# A nanobody against the hydrophobic strands of an S24/S26 peptidase domain

The surface this nanobody covered was a largely hydrophobic patch of β-strands and neighbouring loops on a peptidase S24/S26A/S26B/S26C domain-containing protein from Alphaproteobacteria. All structures and binding changes below came from a computational model, and none was observed experimentally.

Target sequence: MFKIFRVSGTSMQPTLVSGDYVLATSIVNNFLKKNSLVVFFDNTHSYIIKRIKEINKENLFLKSDNLATDSAFCQVPITRNKPIFLVLFIFKKK

Starting nanobody: QVQLVESGGGLAKPGGSLRLSCVATGTIPRMLIMGWYRQAPGKDRELVAEIAIGGITDYADSVKGRFTISRDDAKNAVYLQMSDLKSEDTAVYYCNIRTLKWRGGVLADDSYWGQGTRVTVSS

Structure prediction before any mutation:
Amino acid sequence: MFKIFRVSGTSMQPTLVSGDYVLATSIVNNFLKKNSLVVFFDNTHSYIIKRIKEINKENLFLKSDNLATDSAFCQVPITRNKPIFLVLFIFKKK
Amino acid sequence: QVQLVESGGGLAKPGGSLRLSCVATGTIPRMLIMGWYRQAPGKDRELVAEIAIGGITDYADSVKGRFTISRDDAKNAVYLQMSDLKSEDTAVYYCNIRTLKWRGGVLADDSYWGQGTRVTVSS
């Protein structure tokens, strides 16, 4: 399936700024790789966007593009069986 | 303002074919995702097929290999070619488009739905 997400917050600056949009797909198959942008749902909050720092067969290791920000998802890997969207297109607000 | 005009529904026999069409009219913003959903009596609306900008498609497992989605951006249209129809394909089919457009220097997304076209597959 495809989804459109509106970017908020600063964690992906300068790549993404608040008010940007991304088009993403749940059809990830073997297309996830280092430096892919991904979106996943936090169990208690909202959709979270991050970059793949490193990937192995069971886990994704994530980072923010804004080095000044922390995230629990940057410290603990995400299991690959979790529903994930791969970002296909970025639409800048400008 | 966008209006969706759906056509091509009707009665078919098992193994038959139908082609659904949905044409967007009015002031049409950039169409990012176009798709077909269906709702059978007493069931939830479900995704049938979607096509994104760039031509990437997704299908429900139940229709893979039988249905084909396509888009014609010059005509602002999305199509669903349905082949090898089965009784479980009986539903009202809805066209959906998801758009992105600038409003006063700010991007905004919108979603538009058709009124639906009935498909009945009966022996």
């Amino acid at each position: 399936m495809f989804k459109i997400f509106r970017v908020s917050g600063t964690s992906m600056q300068p790549t993404l700024v608040s008010g940007d949009y991304v088009l993403a797909t749940s059809i990830v198959n073997n297309f996830l790789k280092k430096n892919s942008l991904v979106v996943f749902f936090d169990n208690t909050h909202s959709y979270i966007i991050k970059r793949i720092k490193e990937i192995n067969k069971e886990n994704l290791f994530l980072k923010s593009d804004n080095l000044a920000t922390d995230s629990a998802f940057c410290q603990v890997p995400i299991t690959r069986n979790k529903p994930i969207f791969l970002v296909l297109f970025i639409f800048k607000k400008k | 303002q966008v209006q969706l005009v759906e056509s091509g529904g009707g009665l078919a026999k098992p193994g038959g074919s139908l082609r659904l069409s949905c044409v967007a009219t009015g002031t049409i913003p950039r169409m990012l995702i176009m798709g077909w959903y269906r709702q059978a009596p007493g069931k939830d609306r479900e995704l049938v097929a979607e096509i994104a900008i760039g031509g990437i498609t997704d299908y429900a497992d139940s229709v893979k290999g039988r249905f084909t989605i396509s888009r014609d951006d010059a005509k602002n249209a999305v199509y669903l070619q349905m082949s090898d129809l089965k009784s479980e394909d009986t539903a009202v089919y809805y066209c959906n488009i998801r758009t992105l457009k600038w409003r006063g220097g700010v991007l905004a997304d919108d979603s538009y739905w058709g009124q639906g076209t009935r498909v009945t597959v009966s022996s």

Numbering is sequential along each chain, with no antibody scheme applied. At the start, the binder's CDR1 lay on target F2, I4, L23 and F91. CDR2 covered the target's N-terminus along with L88, F89 and F91, and CDR3 gathered around target Y21. Every edit was to the binder, and each mutant was built on and compared with the incumbent, the best design up to that point.

## The target's N-terminus and Y21

Judged against the starting design, the E50→M + I56→F mutant had a looser predicted hold. In CDR2, M50 still packed on target F2 but could not make the glutamate's backbone hydrogen bond. F56 kept target F2 and L88 and added T25 and F31, while binder R98 lost its own bond to the F2 backbone. The extra packing may not have repaid the lost polar contacts, and neither edit was kept.

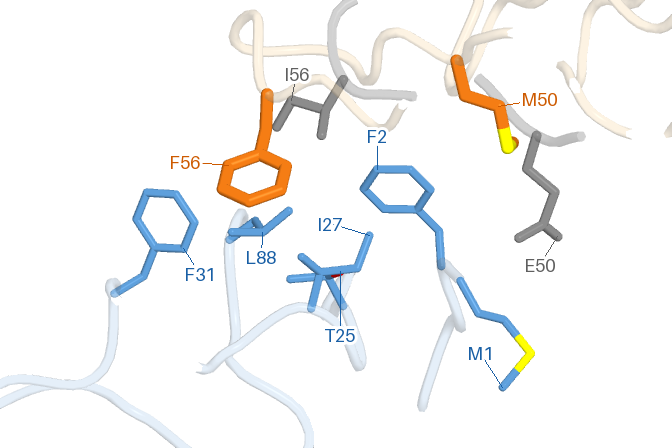
I56→F and E50→M near target M1, F2, T25, F31 and L88, with old side chains gray, new ones orange and target residues blue. Only one of the repeated predictions is pictured each time, with dashes for its possible hydrogen bonds; a bond that most other predictions lack is treated as absent in the text.

Carrying T57→S + R98→M + D109→Y, the binder was predicted to bind far worse than the incumbent, and no reliable pose emerged. T57 in CDR2 had only grazed the target, but in CDR3, R98 had hydrogen-bonded to the target F2 backbone and D109 to target Y21. Changing both charged residues, one to a bulky ring, may have unsettled that loop.

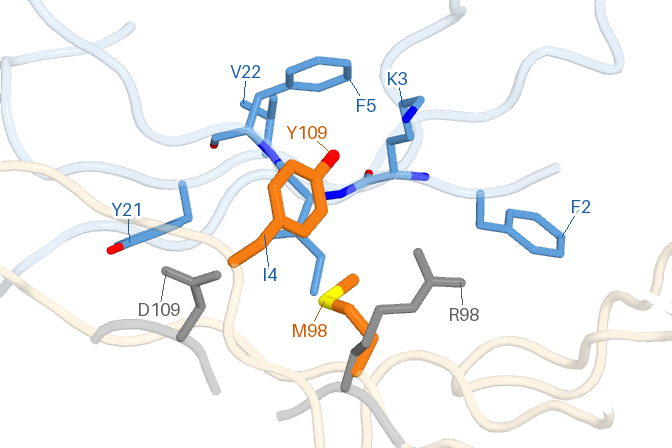
D109→Y and R98→M overlaid on the incumbent's pose, near target F2, K3, I4 and Y21.

## The C-terminal strand and lysine tail

Against the target, the I53→L + W102→Y form was modelled to perform better than the incumbent, and replaced it. L53 in CDR2 packed on target F89 and F91, as isoleucine had. In CDR3, W102 had merely brushed the target's K92–K94 tail, whereas Y102 packed on K93 and hydrogen-bonded to its backbone. Tyrosine can lie along a lysine's aliphatic stem while offering a polar group, a plausible source of the gain, although the edits were not separated.

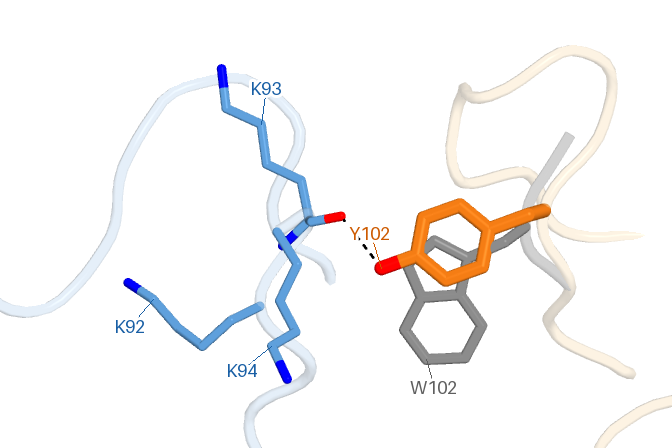
W102→Y beside target K92, K93 and K94.

For G54→F + L100→V, the computed call was binding far weaker than the incumbent's. F54 in CDR2 packed on target F89, which glycine had hardly reached, and V100 in CDR3 kept target Y21 and F91 while adding I4. However, binder L53 shifted from target F91 to L23, and Y102 lost its bond to target K93. Either replacing a flexible glycine or shortening the leucine could have changed how the loops sat.

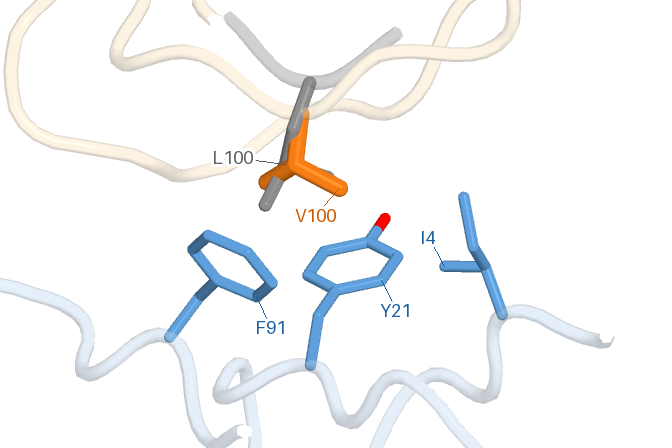
L100→V among target I4, Y21 and F91.

## Around target F2, I4 and L23

The I56→L + R98→Q mutant's predicted hold was firmer than the incumbent's, so both edits were carried forward. L56 stayed on target F2 and exchanged L88 for T25. Q98 gave up arginine's bond to the F2 backbone and only skimmed target I4, so that bond was evidently dispensable. Leucine may have fitted better, or removing a positive charge near target K3 may have helped.

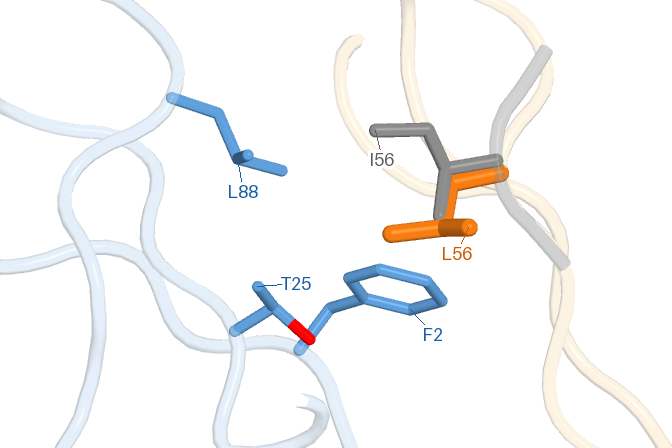
I56→L next to target F2, T25 and L88.

With L32→V + K101→A, the binder was expected to bind about like the incumbent, which stayed. V32 in CDR1 reached the same target residues as leucine: I4, L23 and F91. Position 101 in CDR3 had no lasting contact either way. Binder L53 left target F89 and Y102 lost its bond to target K93, at no evident net cost.

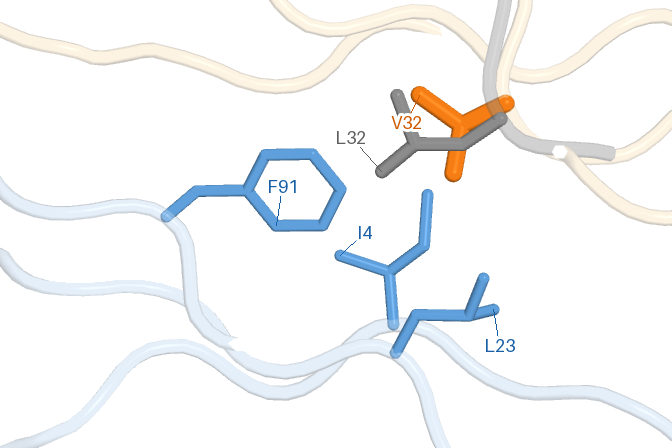
L32→V against target I4, L23 and F91.

The L32→Y + E50→D + L107→I form performed far worse than the incumbent in the prediction, with no trustworthy pose. L32 had occupied the target's I4/L23/F91 patch, E50 had bonded to the F2 backbone, and L107 in CDR3 had rested on Y21, F91 and K93. An oversized tyrosine, a shortened acid or isoleucine's earlier branching could each have spoiled the fit.

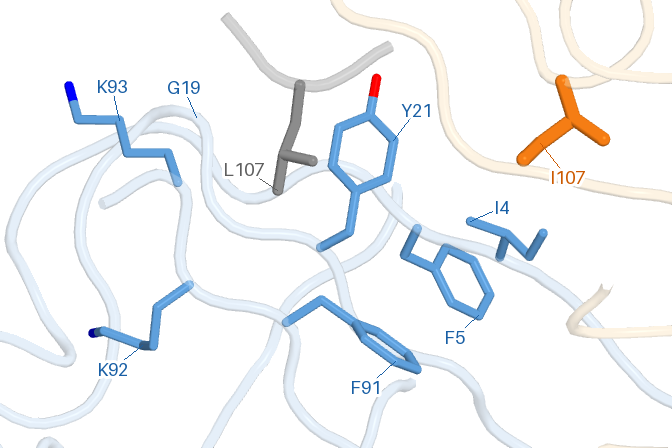
L107→I overlaid on the incumbent's pose, near target Y21, F91 and K93.

The prediction for I33→F + D58→S was much weaker binding than the incumbent's. F33 in CDR1 touched the same target residues as isoleucine: F2, K3, I4 and L23. S58 in CDR2 moved to target F2, losing aspartate's bond to the M1 backbone and its packing on I27. Binder R30 and L107 also left target F91, and L53 left F89. The larger ring may have propped the interface open, or the lost anchor may have let it slide.

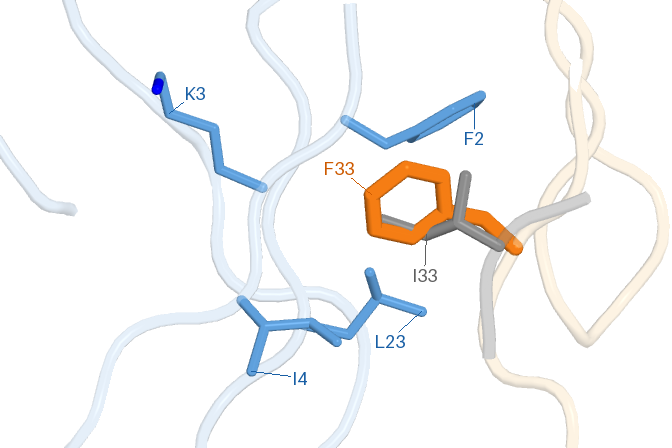
I33→F facing target F2, K3, I4 and L23.

Measured against the incumbent's modelled hold, that of E50→W + A52→S was far looser, and no convincing complex formed. Both original CDR2 residues had packed on target F2, with E50 also touching M1 and bonding to the F2 backbone. Tryptophan probably crowded this corner, while serine put a hydroxyl against a nonpolar ring.

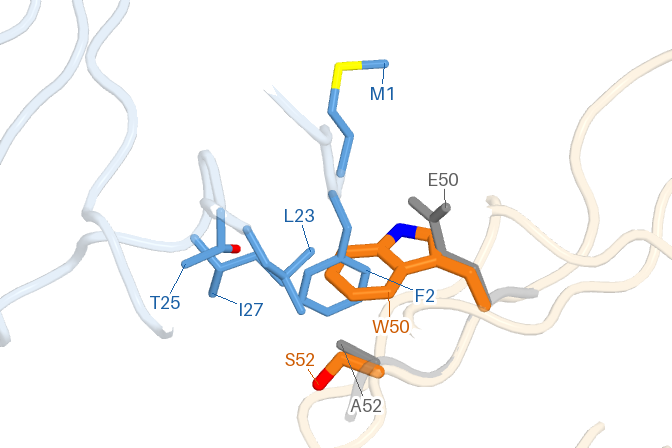
E50→W and A52→S overlaid on the incumbent's pose, near target M1, F2 and L23.

## The aromatic patch of target Y21, F89 and F91

Carrying L32→I + L53→M, the binder was predicted to bind much as the incumbent did, and neither edit was adopted. I32 retained target I4, L23 and F91, and M53 retained F89 and F91, although binder Y102 again lost its bond to target K93. Both positions seemed to accept similar hydrophobic side chains of differing shape.

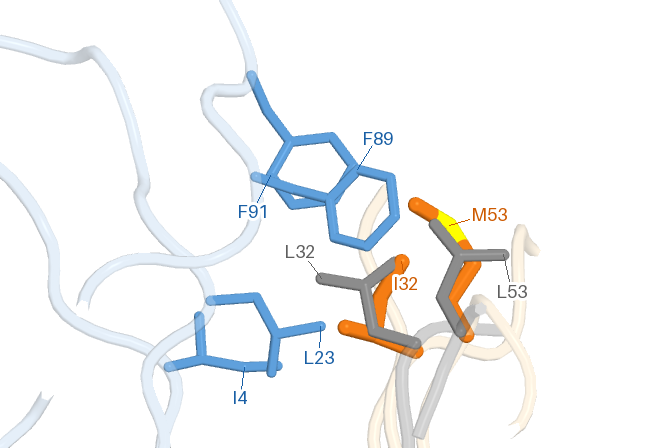
L32→I and L53→M over target I4, L23, F89 and F91.

The P29→G + K101→A + D109→P form was computed to outperform the incumbent and took its place. Positions 29 in CDR1 and 101 in CDR3 made no persistent target contact before or after. P109 kept aspartate's packing on target Y21 but lost its hydrogen bond. The contacts did not explain the gain. Proline may have stiffened CDR3 or spared the cost of burying a charge, but no edit was tested alone.

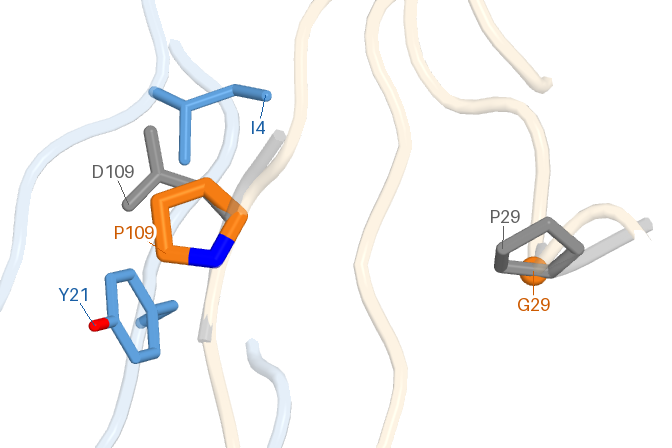
D109→P and P29→G, with target I4 and Y21.

For L53→F + A108→L, the call was predicted binding roughly unchanged from the incumbent's, so the incumbent remained. F53 covered target F89 and F91 just as leucine had, suggesting room for a ring there. Position 108 in CDR3 only grazed target Y21 with either side chain. Binder L56 lost target T25 and L107 lost F91, without an apparent overall penalty.

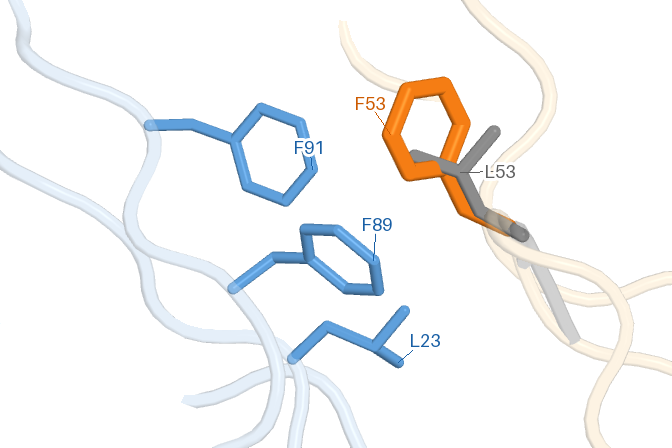
L53→F near target L23, F89 and F91.

## The middle of the patch and its CDR2 edge

Relative to the incumbent, the I33→E + P109→F mutant had a far looser predicted grip and could not be placed with confidence. I33 had nestled among target F2, K3, I4 and L23, mostly nonpolar surroundings in which a carboxylate would be costly to bury. Phenylalanine also replaced the compact proline on target Y21, so either edit could have been responsible.

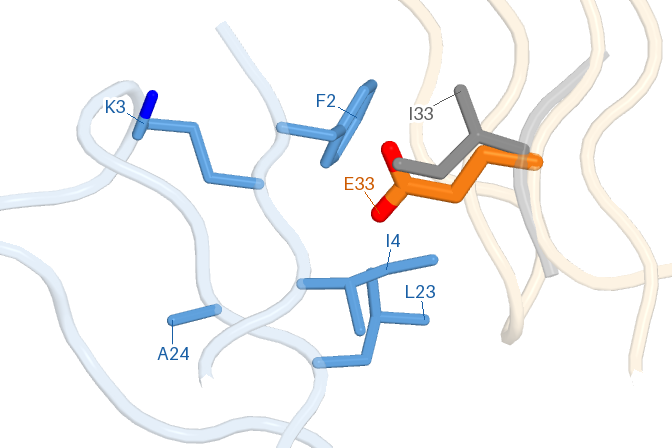
I33→E overlaid on the incumbent's pose, near target F2, K3, I4 and L23.

With I33→T + L100→I + P109→V, the binder was expected to bind far worse than the incumbent, again without a dependable pose. Threonine made position 33 smaller and more polar against target I4 and L23. The other edits put β-branched residues where leucine and proline had packed on target Y21. Such modest changes together may have been too much for closely fitted surfaces.

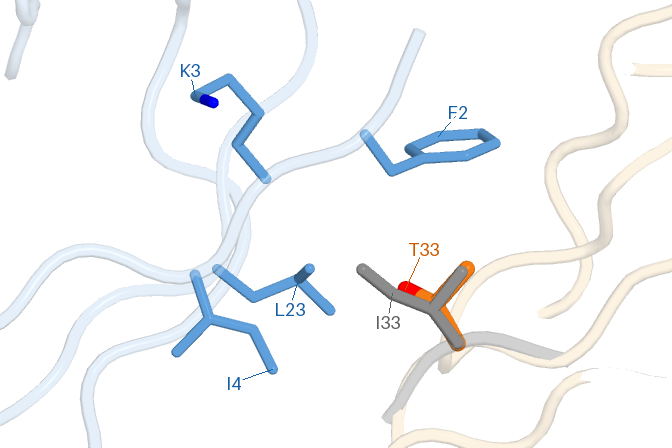
I33→T overlaid on the incumbent's pose, facing target F2, K3, I4 and L23.

Against the target, the D58→E + L100→N form fell far short of the incumbent in the model. E58 preserved the bond to the target M1 backbone and the packing on I27. N100 gained a hydrogen bond to target Y21 but lost F91. Elsewhere, binder R30 left target F91, L32 left L23, and Y102 lost a bond to the K92 backbone. Losing leucine's hydrophobic bridge between the target's rings seemed the likelier cause.

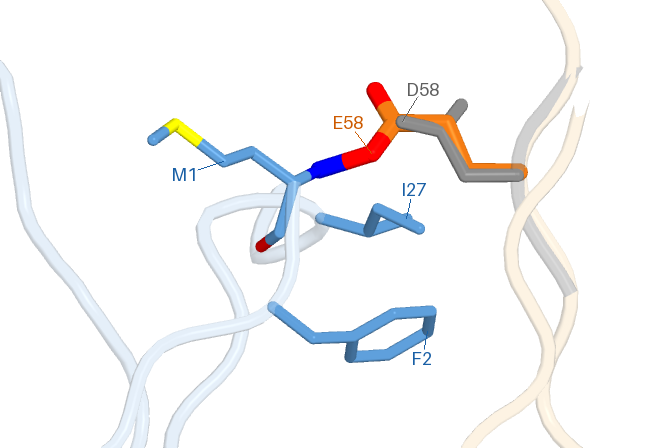
D58→E beside target M1, F2 and I27.

The computed call for A52→K + L56→F + L100→R was binding greatly weakened from the incumbent's, with no credible pose. A52 had packed on target F2, L56 on F2 and T25, and L100 on Y21 and F91. Long, positively charged side chains probably suited neither aromatic patch, and the bulkier F56 could have added crowding.

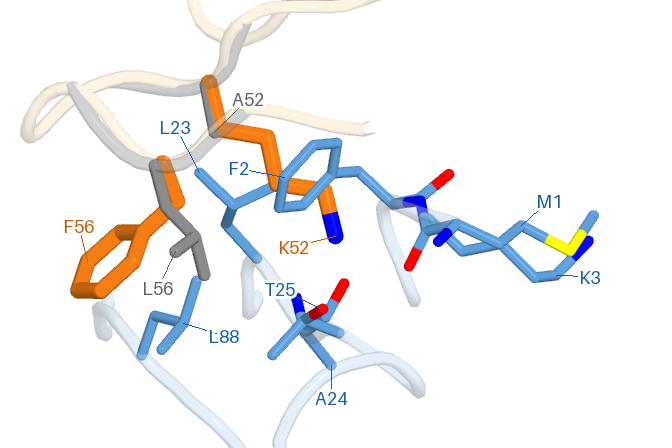
L56→F and A52→K overlaid on the incumbent's pose, near target F2, L23, T25 and L88.

## What this target wants from a binder

The best design overall carried P29→G + I53→L + I56→L + R98→Q + K101→A + W102→Y + D109→P. It had a confidently modelled interface and was predicted to bind far better than the starting nanobody.

Final sequence: QVQLVESGGGLAKPGGSLRLSCVATGTIGRMLIMGWYRQAPGKDRELVAEIALGGLTDYADSVKGRFTISRDDAKNAVYLQMSDLKSEDTAVYYCNIQTLAYRGGVLAPDSYWGQGTRVTVSS

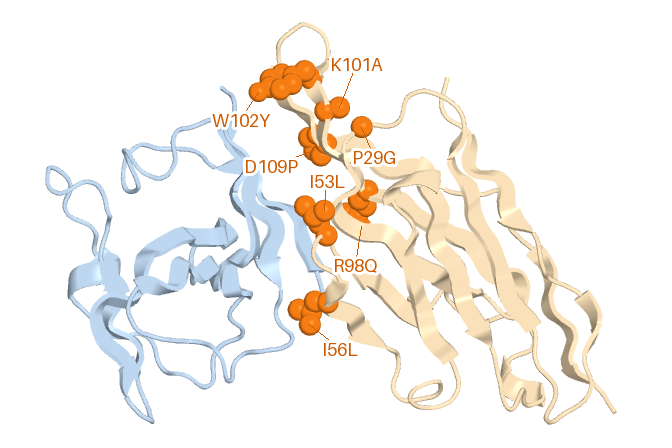
The whole final complex, with the target pale blue, the binder pale orange and side chains that differ from the start as orange spheres.

The predictions favored medium-sized aliphatic side chains over the target's hydrophobic strands. These were binder I33 on target F2, I4 and L23, L100 and L107 on Y21 and F91, and L56 on F2 and T25. Every mutant that altered binder position 33 or 100 fared far worse, though always with other edits present. There was more freedom at position 32, which took leucine, valine or isoleucine, and at 53, where leucine, methionine and phenylalanine all covered target F89 and F91.

Around the edges, the model favored binder E50 and a small A52 against target F2, an acid at 58 for the target's M1 backbone, Y102 along its lysine tail and a compact P109 on its Y21. Binder R30 stayed on target F91.

The predictions argued against charged or polar residues at binder positions 33, 52 and 100, and against large rings at 32, 33, 50, 56 and 109, although these lessons all came from combined edits. Individual side-chain hydrogen bonds from 98 and 109 were expendable, and a new one at 100 did not make up for disturbed hydrophobic packing.